The site on this DUF86 domain-containing protein from Phenylobacterium posed a mixed chemical problem. Its helices offered greasy side chains interspersed with charged ones, beside a loop with exposed backbone groups. A binder had to cover the nonpolar surface without depriving the polar groups of hydrogen-bond partners.

Target sequence: MSSEGRGGRAATTRGALEAALRAGRRALQLVAADGMDSYLVNEERQLAVERLLLRFGEALKAVPEDVLNAVDPAQDWIGPRRFRDLAAHWYTEGLDHRLIWRALRNELPQATNAIERFLQADEPSD

Starting binder, a nanobody: QVQLQESGGGLVQAGGSLRLSCAASGSGFSISRGGWYRQAPGKEREFVATISLSRITSYADSVKGRFTISRDNAKNTVYLQMNSLKPEDTAVYYCAVRVFTPDSPLFGELYWGQGTQVTVSS

A model of the two together, with the target as the first chain:
């Protein structure tokens, strides 16, 4: 640990953002190149995406809201942070993977790119 | 599907005030996050202010203490009160809102206004 108590929270916050980035990037890989029809018939890939989005949202819960605003002030992180609750409401009917696929194709790239840029700009110079 | 109507821009002398409004219209949505951005000629668009549904706000350093973002959820409207205006604040101001719909429950969708000109003369 190279920092004080506040530095400990900063290191914890950086670790949470790195975990979210890793999970988000893996989810993007699972929906890359193949179209929606290929994704919708691949139950194993769908389950992997669900787990990765859960990791993504849980990691973001450890990031203070002022930091998330600095990452991307146009993004509303409450949606991804509440993925567990969204998934719980869909257990009897299943998750709507058409909507998940579209979110991963249309929105998740911006969110992960913003996290990556923030981490690169926040790199320690020590 | 969501349309934004910006208003409140114009010409004002340095030290003056303006209040920008951004009214969102459409059906089947709620604003989760509102924000203001600005673009001066020859420059990239830059962040000015943001406000969450719970009214947590953040501002660019250049406007802190002078600008206040607020929202009226009943009217689906986001406001920017701009006080102590400087010539450097001259720009086209764009509102941006993020909206959750039944078709976009995870990340929502980001909508941009057409922009309103703010000119601050010295």
């Amino acid at each position: 640990m190279s920092s004080e108590g506040r530095g400990g929270r900063a290191a914890t916050t950086r670790g949470a953002l790195e975990a979210a980035l890793r999970a988000g990037r893996r989810a993007l890989q699972l929906v890359a190149a193949d179209g929606m029809d290929s994704y919708l018939v691949n139950e194993e890939r769908q389950l992997a995406v669900e787990r990765l989005l859960l990791r993504f949202g849980e990691a973001l819960k450890a990031v203070p809201e002022d930091v998330l605003n600095a990452v991307d002030p146009a993004q509303d992180w409450i949606g991804p942070r509440r993925f567990r609750d969204l998934a719980a409401h869909w257990y009897t009917e299943g998750l709507d993977h058409r909507l998940i696929w579209r979110a991963l194709r249309n929105e998740l790239p911006q969110a992960t790119n913003a996290i990556e840029r923030f981490l690169q700009a926040d790199e320690p110079s020590d | 599907q969501v349309q934004l109507q910006e208003s409140g821009g114009g010409l004002v002398q340095a030290g003056g005030s303006l209040r920008l409004s951004c009214a969102a219209s459409g059906s089947g949505f709620s604003i989760s996050r509102g924000g203001w951005y600005r673009q001066a000629p020859g420059k990239e668009r830059e962040f000015v202010a943001t406000i969450s549904l719970s009214r947590i706000t953040s501002y660019a350093d250049s406007v802190k203490g002078r600008f206040t973002i607020s929202r009226d959820n009943a009217k689906n409207t986001v406001y920017l009160q701009m006080n102590s205006l400087k010539p450097e604040d001259t720009a086209v101001y764009y509102c941006a809102v993020r909206v959750f719909t039944p078709d976009s429950p995870l990340f929502g969708e980001l909508y941009w206004g057409q922009g309103t000109q703010v000119t601050v003369s010295s």

Residues are numbered sequentially along each chain, not by an antibody scheme. All structures and outcomes here were computed, and none was checked by experiment. A script chose the changes, making each mutant from the best design so far, called the incumbent.

The first mutant was R33T/R98Y/F107L. The binder's Arg33, in CDR1, had hydrogen-bonded to target Asn69 and the Gln75 backbone. In CDR3, its Arg98 had formed a salt bridge with target Glu107, and its Phe107 had lain against target Phe56, Pro80, Ala103, Glu107 and Leu108. The combination was predicted to diminish binding sharply. No reliable pose emerged, perhaps because polar anchors and aromatic packing were removed together.

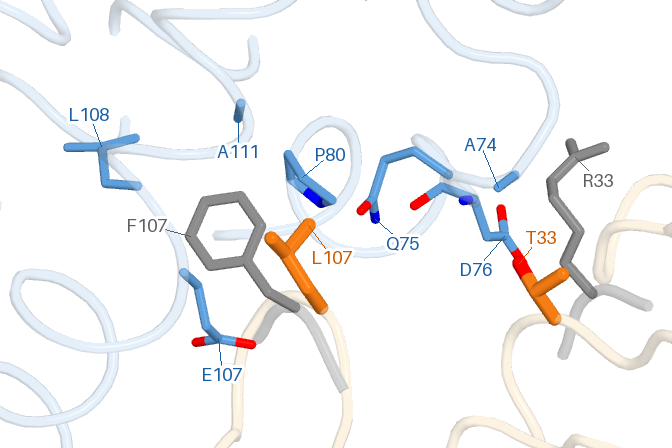
F107L and R33T near target Ala74, Gln75, Pro80 and Glu107, with old side chains gray, new ones orange and target residues blue. Each close-up shows one of several predicted models, with close polar atoms joined by dashes; the text follows the consensus of the predictions, so the two can differ.

S32D/F107V altered the same phenylalanine along with CDR1 Ser32, a hydrogen-bond partner of target Asp76. Affinity was expected to be greatly reduced, and the mutant could not be placed with confidence. An aspartate would probably repel Asp76, while valine would fill much less space than the ring.

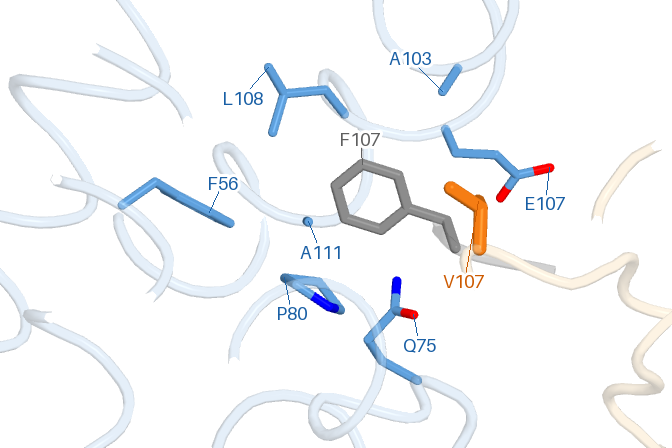
F107V overlaid on the incumbent's pose, near target Phe56, Pro80 and Leu108.

In I56R/P105F/L110W, the outgoing residues were CDR2 Ile56, against target Glu65, and CDR3 Pro105 and Leu110, against target Leu99 and Ala74 respectively. This was predicted to diminish binding severely, leaving no dependable model. All the replacements were bigger, so crowding was a plausible cause.

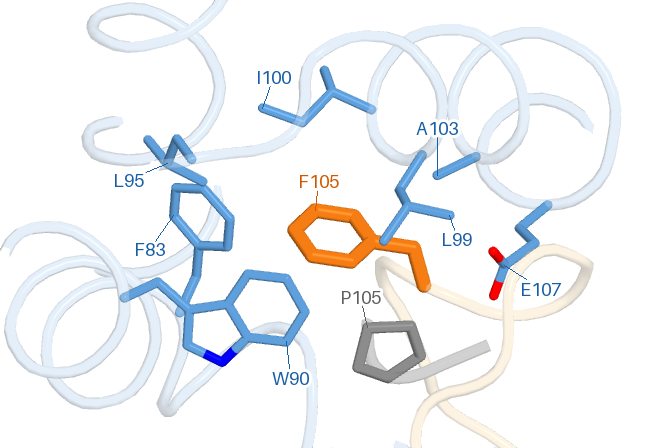
P105F near target Phe83, Trp90, Leu99 and Ile100.

F100T/P105V/F107R fell entirely within CDR3. Besides Pro105 and Phe107, it replaced Phe100, which had covered target Asp76, Ile78 and Gly79. A large reduction in affinity was expected. The pose was uncertain, but losing both rings and bringing a charge into a largely nonpolar patch could each have been costly.

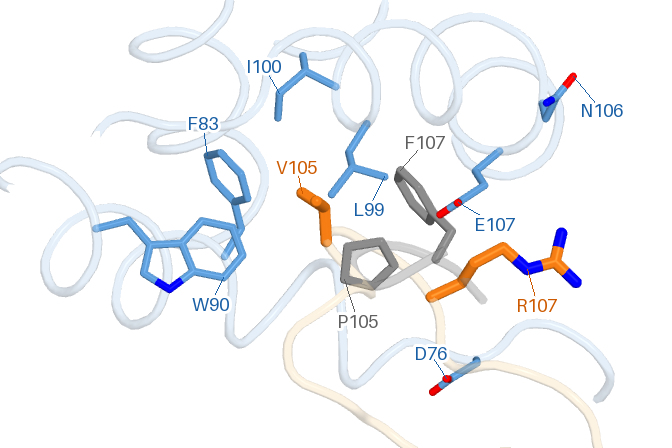
F107R and P105V with target Phe83, Leu99, Ile100 and Glu107.

R33H/L106D/F107W changed the binder's Arg33, Phe107 and Leu106, the last of which had nestled against target Leu53 and Ala103. These changes were predicted to diminish binding drastically, and no trustworthy complex resulted. Burying aspartate among hydrocarbons is generally expensive, although histidine's shorter reach or tryptophan's bulk might also have mattered.

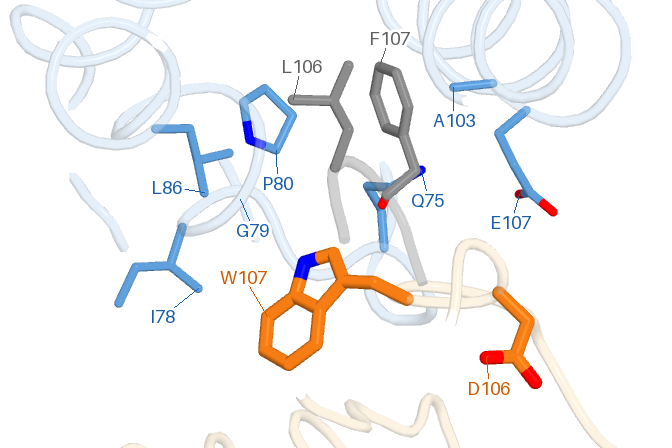
F107W and L106D overlaid on the incumbent's pose, near target Pro80, Leu86, Ala103 and Glu107.

S58T/L106V/G108A involved the same leucine, CDR2 Ser58, which had hydrogen-bonded to target Asn69, and CDR3 Gly108, which had only grazed target Glu107. The mutant was predicted to boost binding and became the incumbent. Thr58 kept the hydrogen bond and reached target Pro73, while Val106 met target Phe83 and Ala103. Ala108 rested on target Asp76 and bonded to it through its own backbone. Elsewhere, binder Arg33 gained target Pro73 and binder Leu53 gained target Ile78, though Phe107 lost target Phe56 and Ala103. These modest changes in shape may have seated the loops better, but none was tested alone.

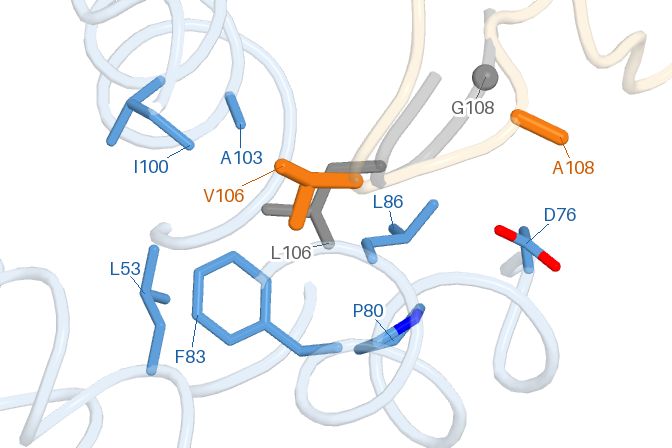
L106V and G108A with target Asp76, Pro80, Phe83 and Ala103.

L53Y/S54F/A108L replaced the new alanine and two CDR2 residues: Leu53, on target Ile78, and Ser54, hydrogen-bonded to target Glu65. It was expected to reduce affinity substantially. Tyr53 still touched Ile78, and Phe54 lay against Glu65 and Ile78, but the hydrogen bonds from binder positions 52 and 54 to Glu65 vanished. The binder's Leu108 touched target Asp76 without the backbone bond. Extra bulk had apparently come at the expense of partners for the target's carboxylates.

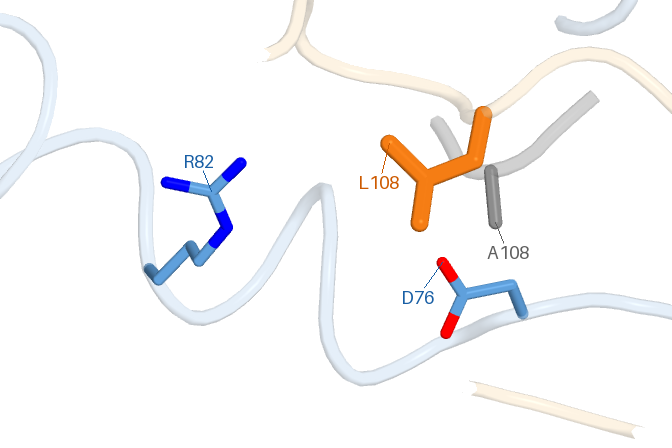
A108L beside target Asp76 and Arg82.

R33E/S52T/S54T changed both serines that bonded to target Glu65, plus Arg33, which now held target Asn69 and the backbone of Pro73 and Gln75. Binding was predicted to diminish steeply, with no credible pose. Threonine preserves a hydroxyl, so the likelier culprit was glutamate, which cannot donate hydrogen bonds as arginine does.

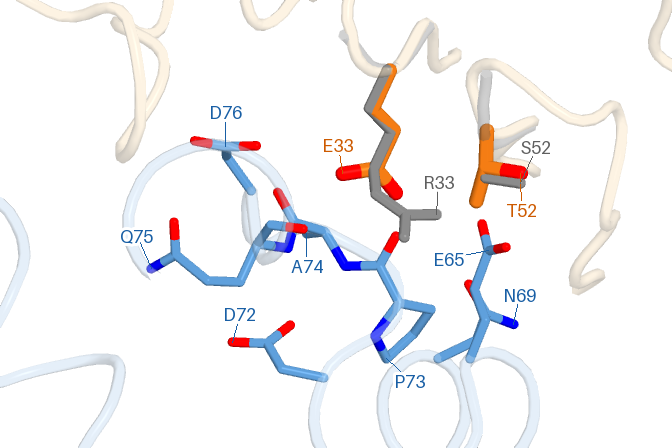
R33E and S52T overlaid on the incumbent's pose, near target Glu65, Asn69, Pro73 and Gln75.

Before I56Y/F100W/F107L, the binder's Ile56 had touched target Glu65, Asp66 and Asn69. Phe100 had extended to target Arg82, and Phe107 to target Gln75 and Ala111. The mutant was expected to reduce affinity heavily, and its placement was unresolved. Enlarging two packed side chains while shrinking another may have spoiled the fit.

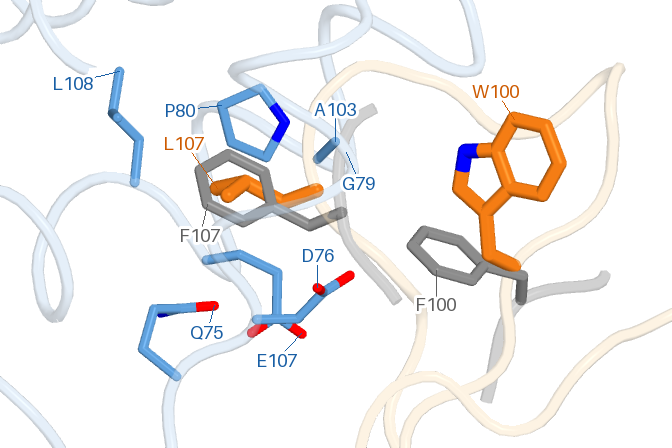
F107L and F100W near target Asp76, Gly79, Pro80 and Leu108.

F100N/A108V/E109R replaced the phenylalanine and alanine that shared target Asp76, together with CDR3 Glu109, which had no lasting contact. The changes were predicted to diminish binding greatly. Without a reliable model, the cause remained speculative: asparagine offers little nonpolar surface, and branched valine could have disturbed the backbone bond to Asp76.

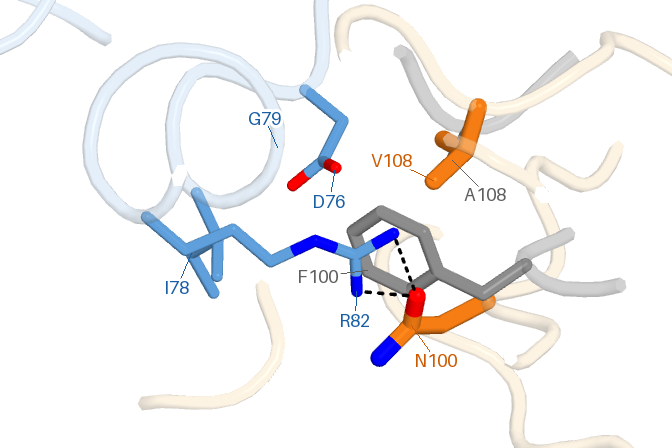
F100N and A108V with target Asp76, Ile78, Gly79 and Arg82.

T58S/R98H/V106L restored two starting residues, at positions touching target Asn69 and Pro73 and target Phe83 and Ala103. It also replaced Arg98, the partner of target Glu107 and the Ala74 backbone. Affinity was expected to be much reduced. His98 kept the backbone bond but lost the salt bridge, and Ser58 only brushed Asn69. Leu106 reached additional target residues, Leu86 and Ile100, so broader packing there did not rescue the mutant. The missing charge pair was a likely contributor, confounded with the reversions.

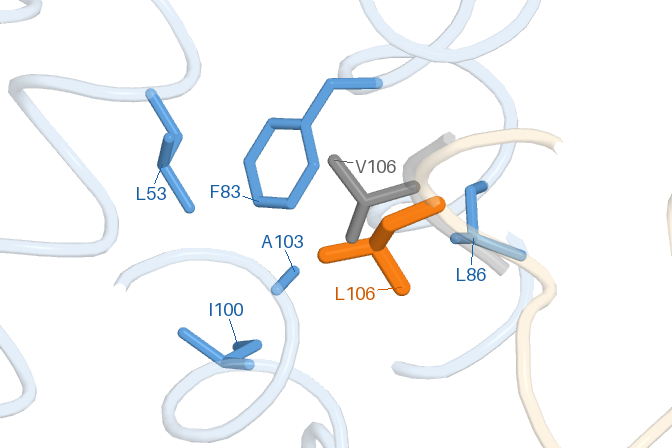
V106L among target Leu53, Phe83, Leu86, Ile100 and Ala103.

R33E/F100I/P102T changed Arg33 on the target's loop, Phe100 over target Ile78 and Gly79, and CDR3 Pro102, which had scarcely met target Leu99. The prediction was for severely diminished binding, and no convincing pose was found. Charge reversal near an acidic loop was again suspect, as was the loss of a flat ring.

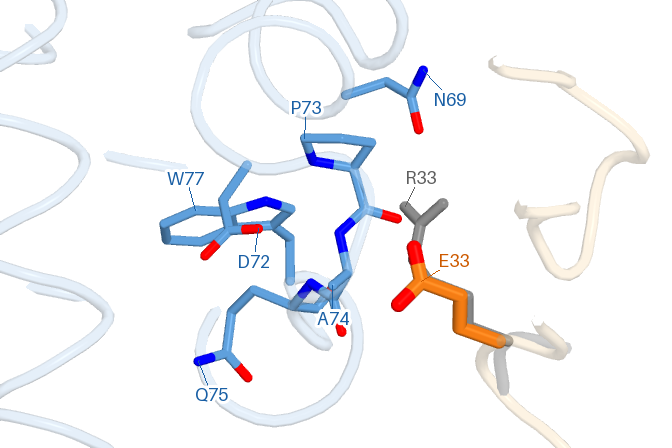
R33E overlaid on the incumbent's pose, near target Asn69, Asp72, Pro73 and Gln75.

S104T/P105L changed neighbors in CDR3, where Ser104 had skimmed target Arg102 and Pro105 had rested on target Leu99. The pair was expected to enhance affinity and was carried forward. Thr104 made a backbone hydrogen bond to target Arg82, and Leu105 spread across target Asp96, Leu99 and Ile100. Binder Asp103 also gained target Leu99, and Val106 gained target Leu53 and Pro80, although the binder's own Leu53 left Ile78. Leucine's reach probably suited this greasy helix face, but threonine could have shared the credit.

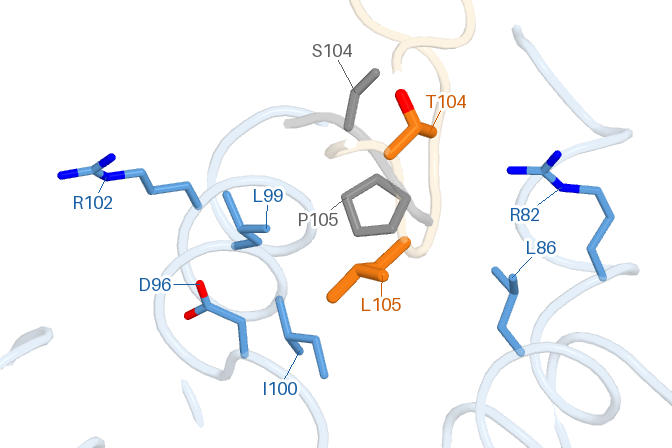
P105L and S104T with target Arg82, Asp96, Leu99, Ile100 and Arg102.

T58R/R98E/F107I removed Thr58 from target Asn69 and Pro73, Arg98 from its salt bridge, and Phe107 from a patch that once more included target Phe56. It was predicted to diminish binding dramatically and gave no dependable complex. Glutamate at 98 would probably face repulsion from target Asp76 and Glu107, and isoleucine might not fill the ring's space.

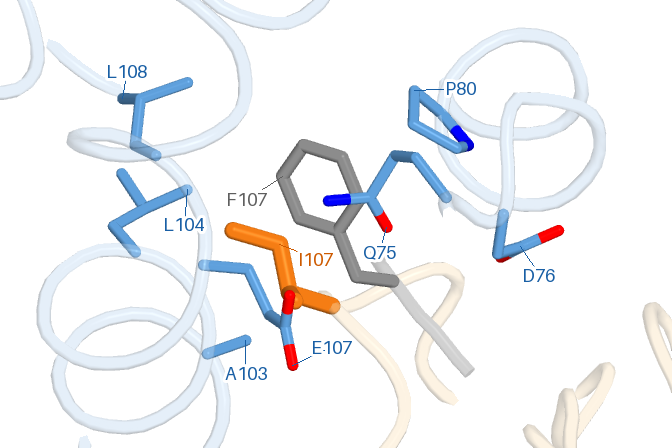
F107I overlaid on the incumbent's pose, near target Pro80, Ala103, Glu107 and Leu108.

I56L/L110V exchanged Ile56, on target Glu65 and Asn69, and Leu110, which no longer had a persistent contact. Predicted binding was essentially unchanged, so the incumbent stayed. Leu56 added target Asp66, and Val110 made glancing contact with target Glu107. Both positions seemed to tolerate these conservative aliphatic swaps.

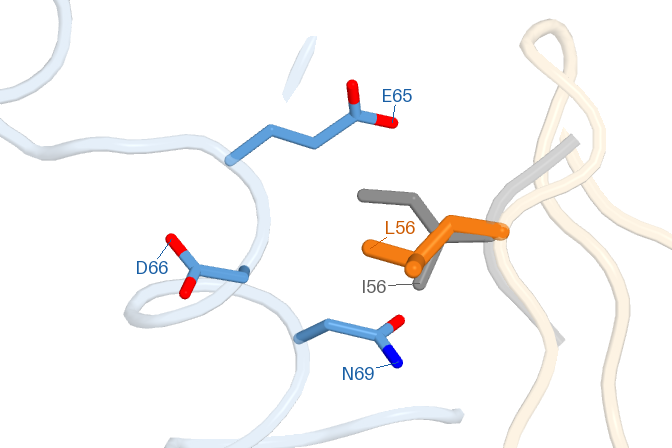
I56L against target Glu65, Asp66 and Asn69.

In T50I/D103Y, CDR2 Thr50 had touched target Pro73 and hydrogen-bonded to its backbone, while CDR3 Asp103 had leaned on target Leu99. A major reduction in affinity was expected. Tyr103 stayed on Leu99, and Ile50 touched target Pro73 and Ala74 but could not make the hydrogen bond. Binder Arg33 also lost its packing on those two residues. Isoleucine may have both removed a useful hydroxyl and crowded the arginine, though tyrosine's part was not separated.

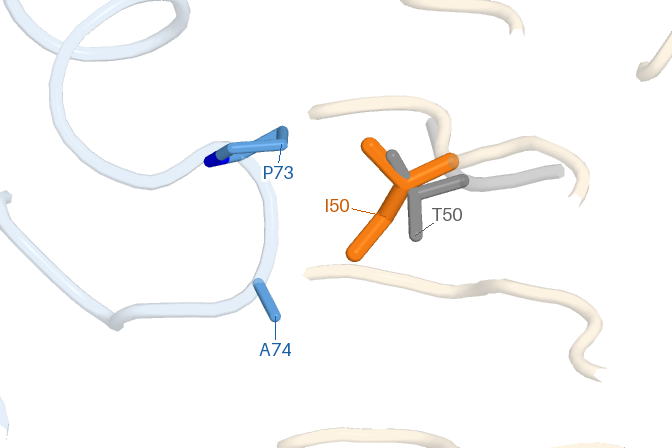
T50I beside target Pro73 and Ala74.

I56L/T58K/V99A changed Ile56 on target Glu65 and Asn69, Thr58 on target Asn69 and Pro73, and CDR3 Val99, which had no regular target contact. This mutant was predicted to boost binding and replaced the incumbent. Leu56 again added target Asp66, and binder Leu53 regained target Ile78. Lys58 kept Pro73 but lost the Asn69 hydrogen bond, while Ala99 stayed out of contact. The contacts did not clearly explain the gain. Since I56L had appeared in a neutral mutant, lysine's charge near an acidic surface or alanine's effect on loop shape were possible causes.

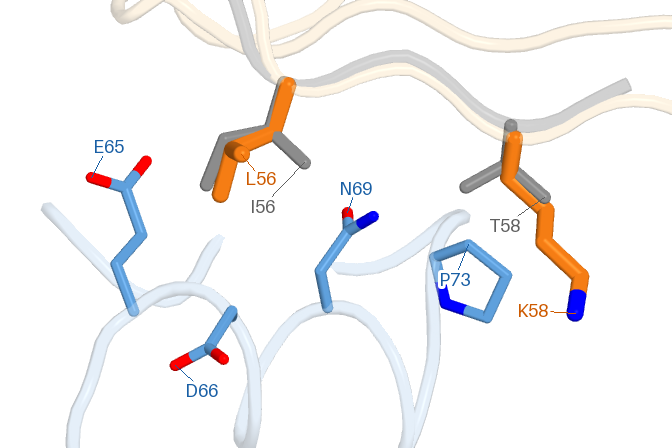
I56L and T58K with target Glu65, Asp66, Asn69 and Pro73.

L105F/A108L replaced the binder's Leu105, on target Asp96, Leu99 and Ile100, and Ala108, bonded to target Asp76. It was expected to reduce affinity considerably. Phe105 traded target Asp96 for Leu86 and Leu95. The new leucine touched target Asp76 and Ile78 but again lacked the backbone bond. Binder Arg33 gained a backbone bond to Asp76 while losing its packing on target Pro73 and Ala74. The larger side chains may have pushed the nanobody out of register.

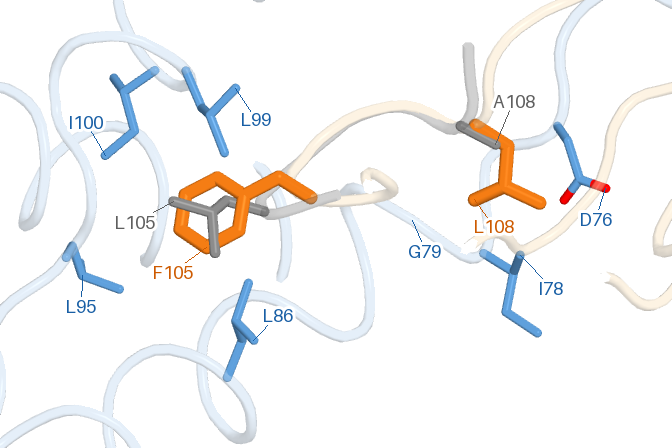
L105F and A108L near target Asp76, Ile78, Leu86, Leu95, Leu99 and Ile100.

The best design overall carried I56L/S58K/V99A/S104T/P105L/L106V/G108A. Relative to the start, it was predicted to boost binding greatly, and its interface was modelled with confidence.

Final sequence: QVQLQESGGGLVQAGGSLRLSCAASGSGFSISRGGWYRQAPGKEREFVATISLSRLTKYADSVKGRFTISRDNAKNTVYLQMNSLKPEDTAVYYCAVRAFTPDTLVFAELYWGQGTQVTVSS

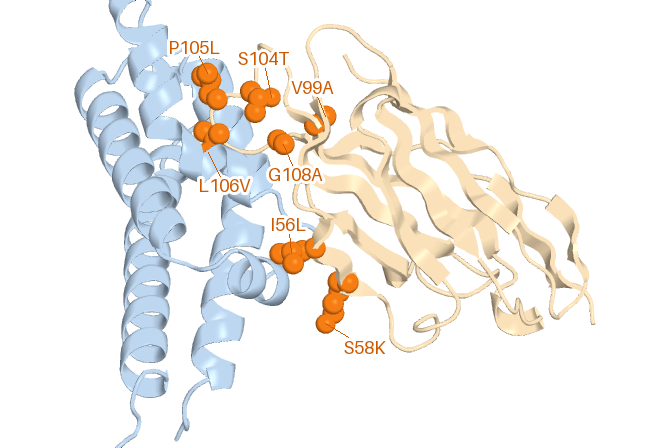
The whole final complex, with the target pale blue, the binder pale orange and side chains that differ from the start as orange spheres.

The predictions favored a binder that paired polar groups with the target's loop and acidic residues. Binder Arg33 and Thr50 held the loop backbone, Arg98 paired with target Glu107, Ser52 and Ser54 served target Glu65, and Ser32 and the Ala108 backbone served target Asp76. On the helices, they favored closely fitted nonpolar residues: binder Phe100 over target Ile78 and Gly79, Phe107 against target Phe56, Pro80 and Leu108, Leu105 on target Leu99 and Ile100, and Val106 by target Phe83 and Ala103. Binder position 56 accepted leucine or isoleucine, and 58 accepted lysine without a hydrogen bond.

The predictions disfavored mutants that replaced either arginine or either phenylalanine, put acids at binder positions 32, 33, 98 or 106, exchanged the bonding hydroxyls for hydrophobic groups, or placed an aromatic ring at 105 or anything larger than alanine at 108. Because changes always came in groups, these preferences were inferences from combinations, with no single residue's effect established.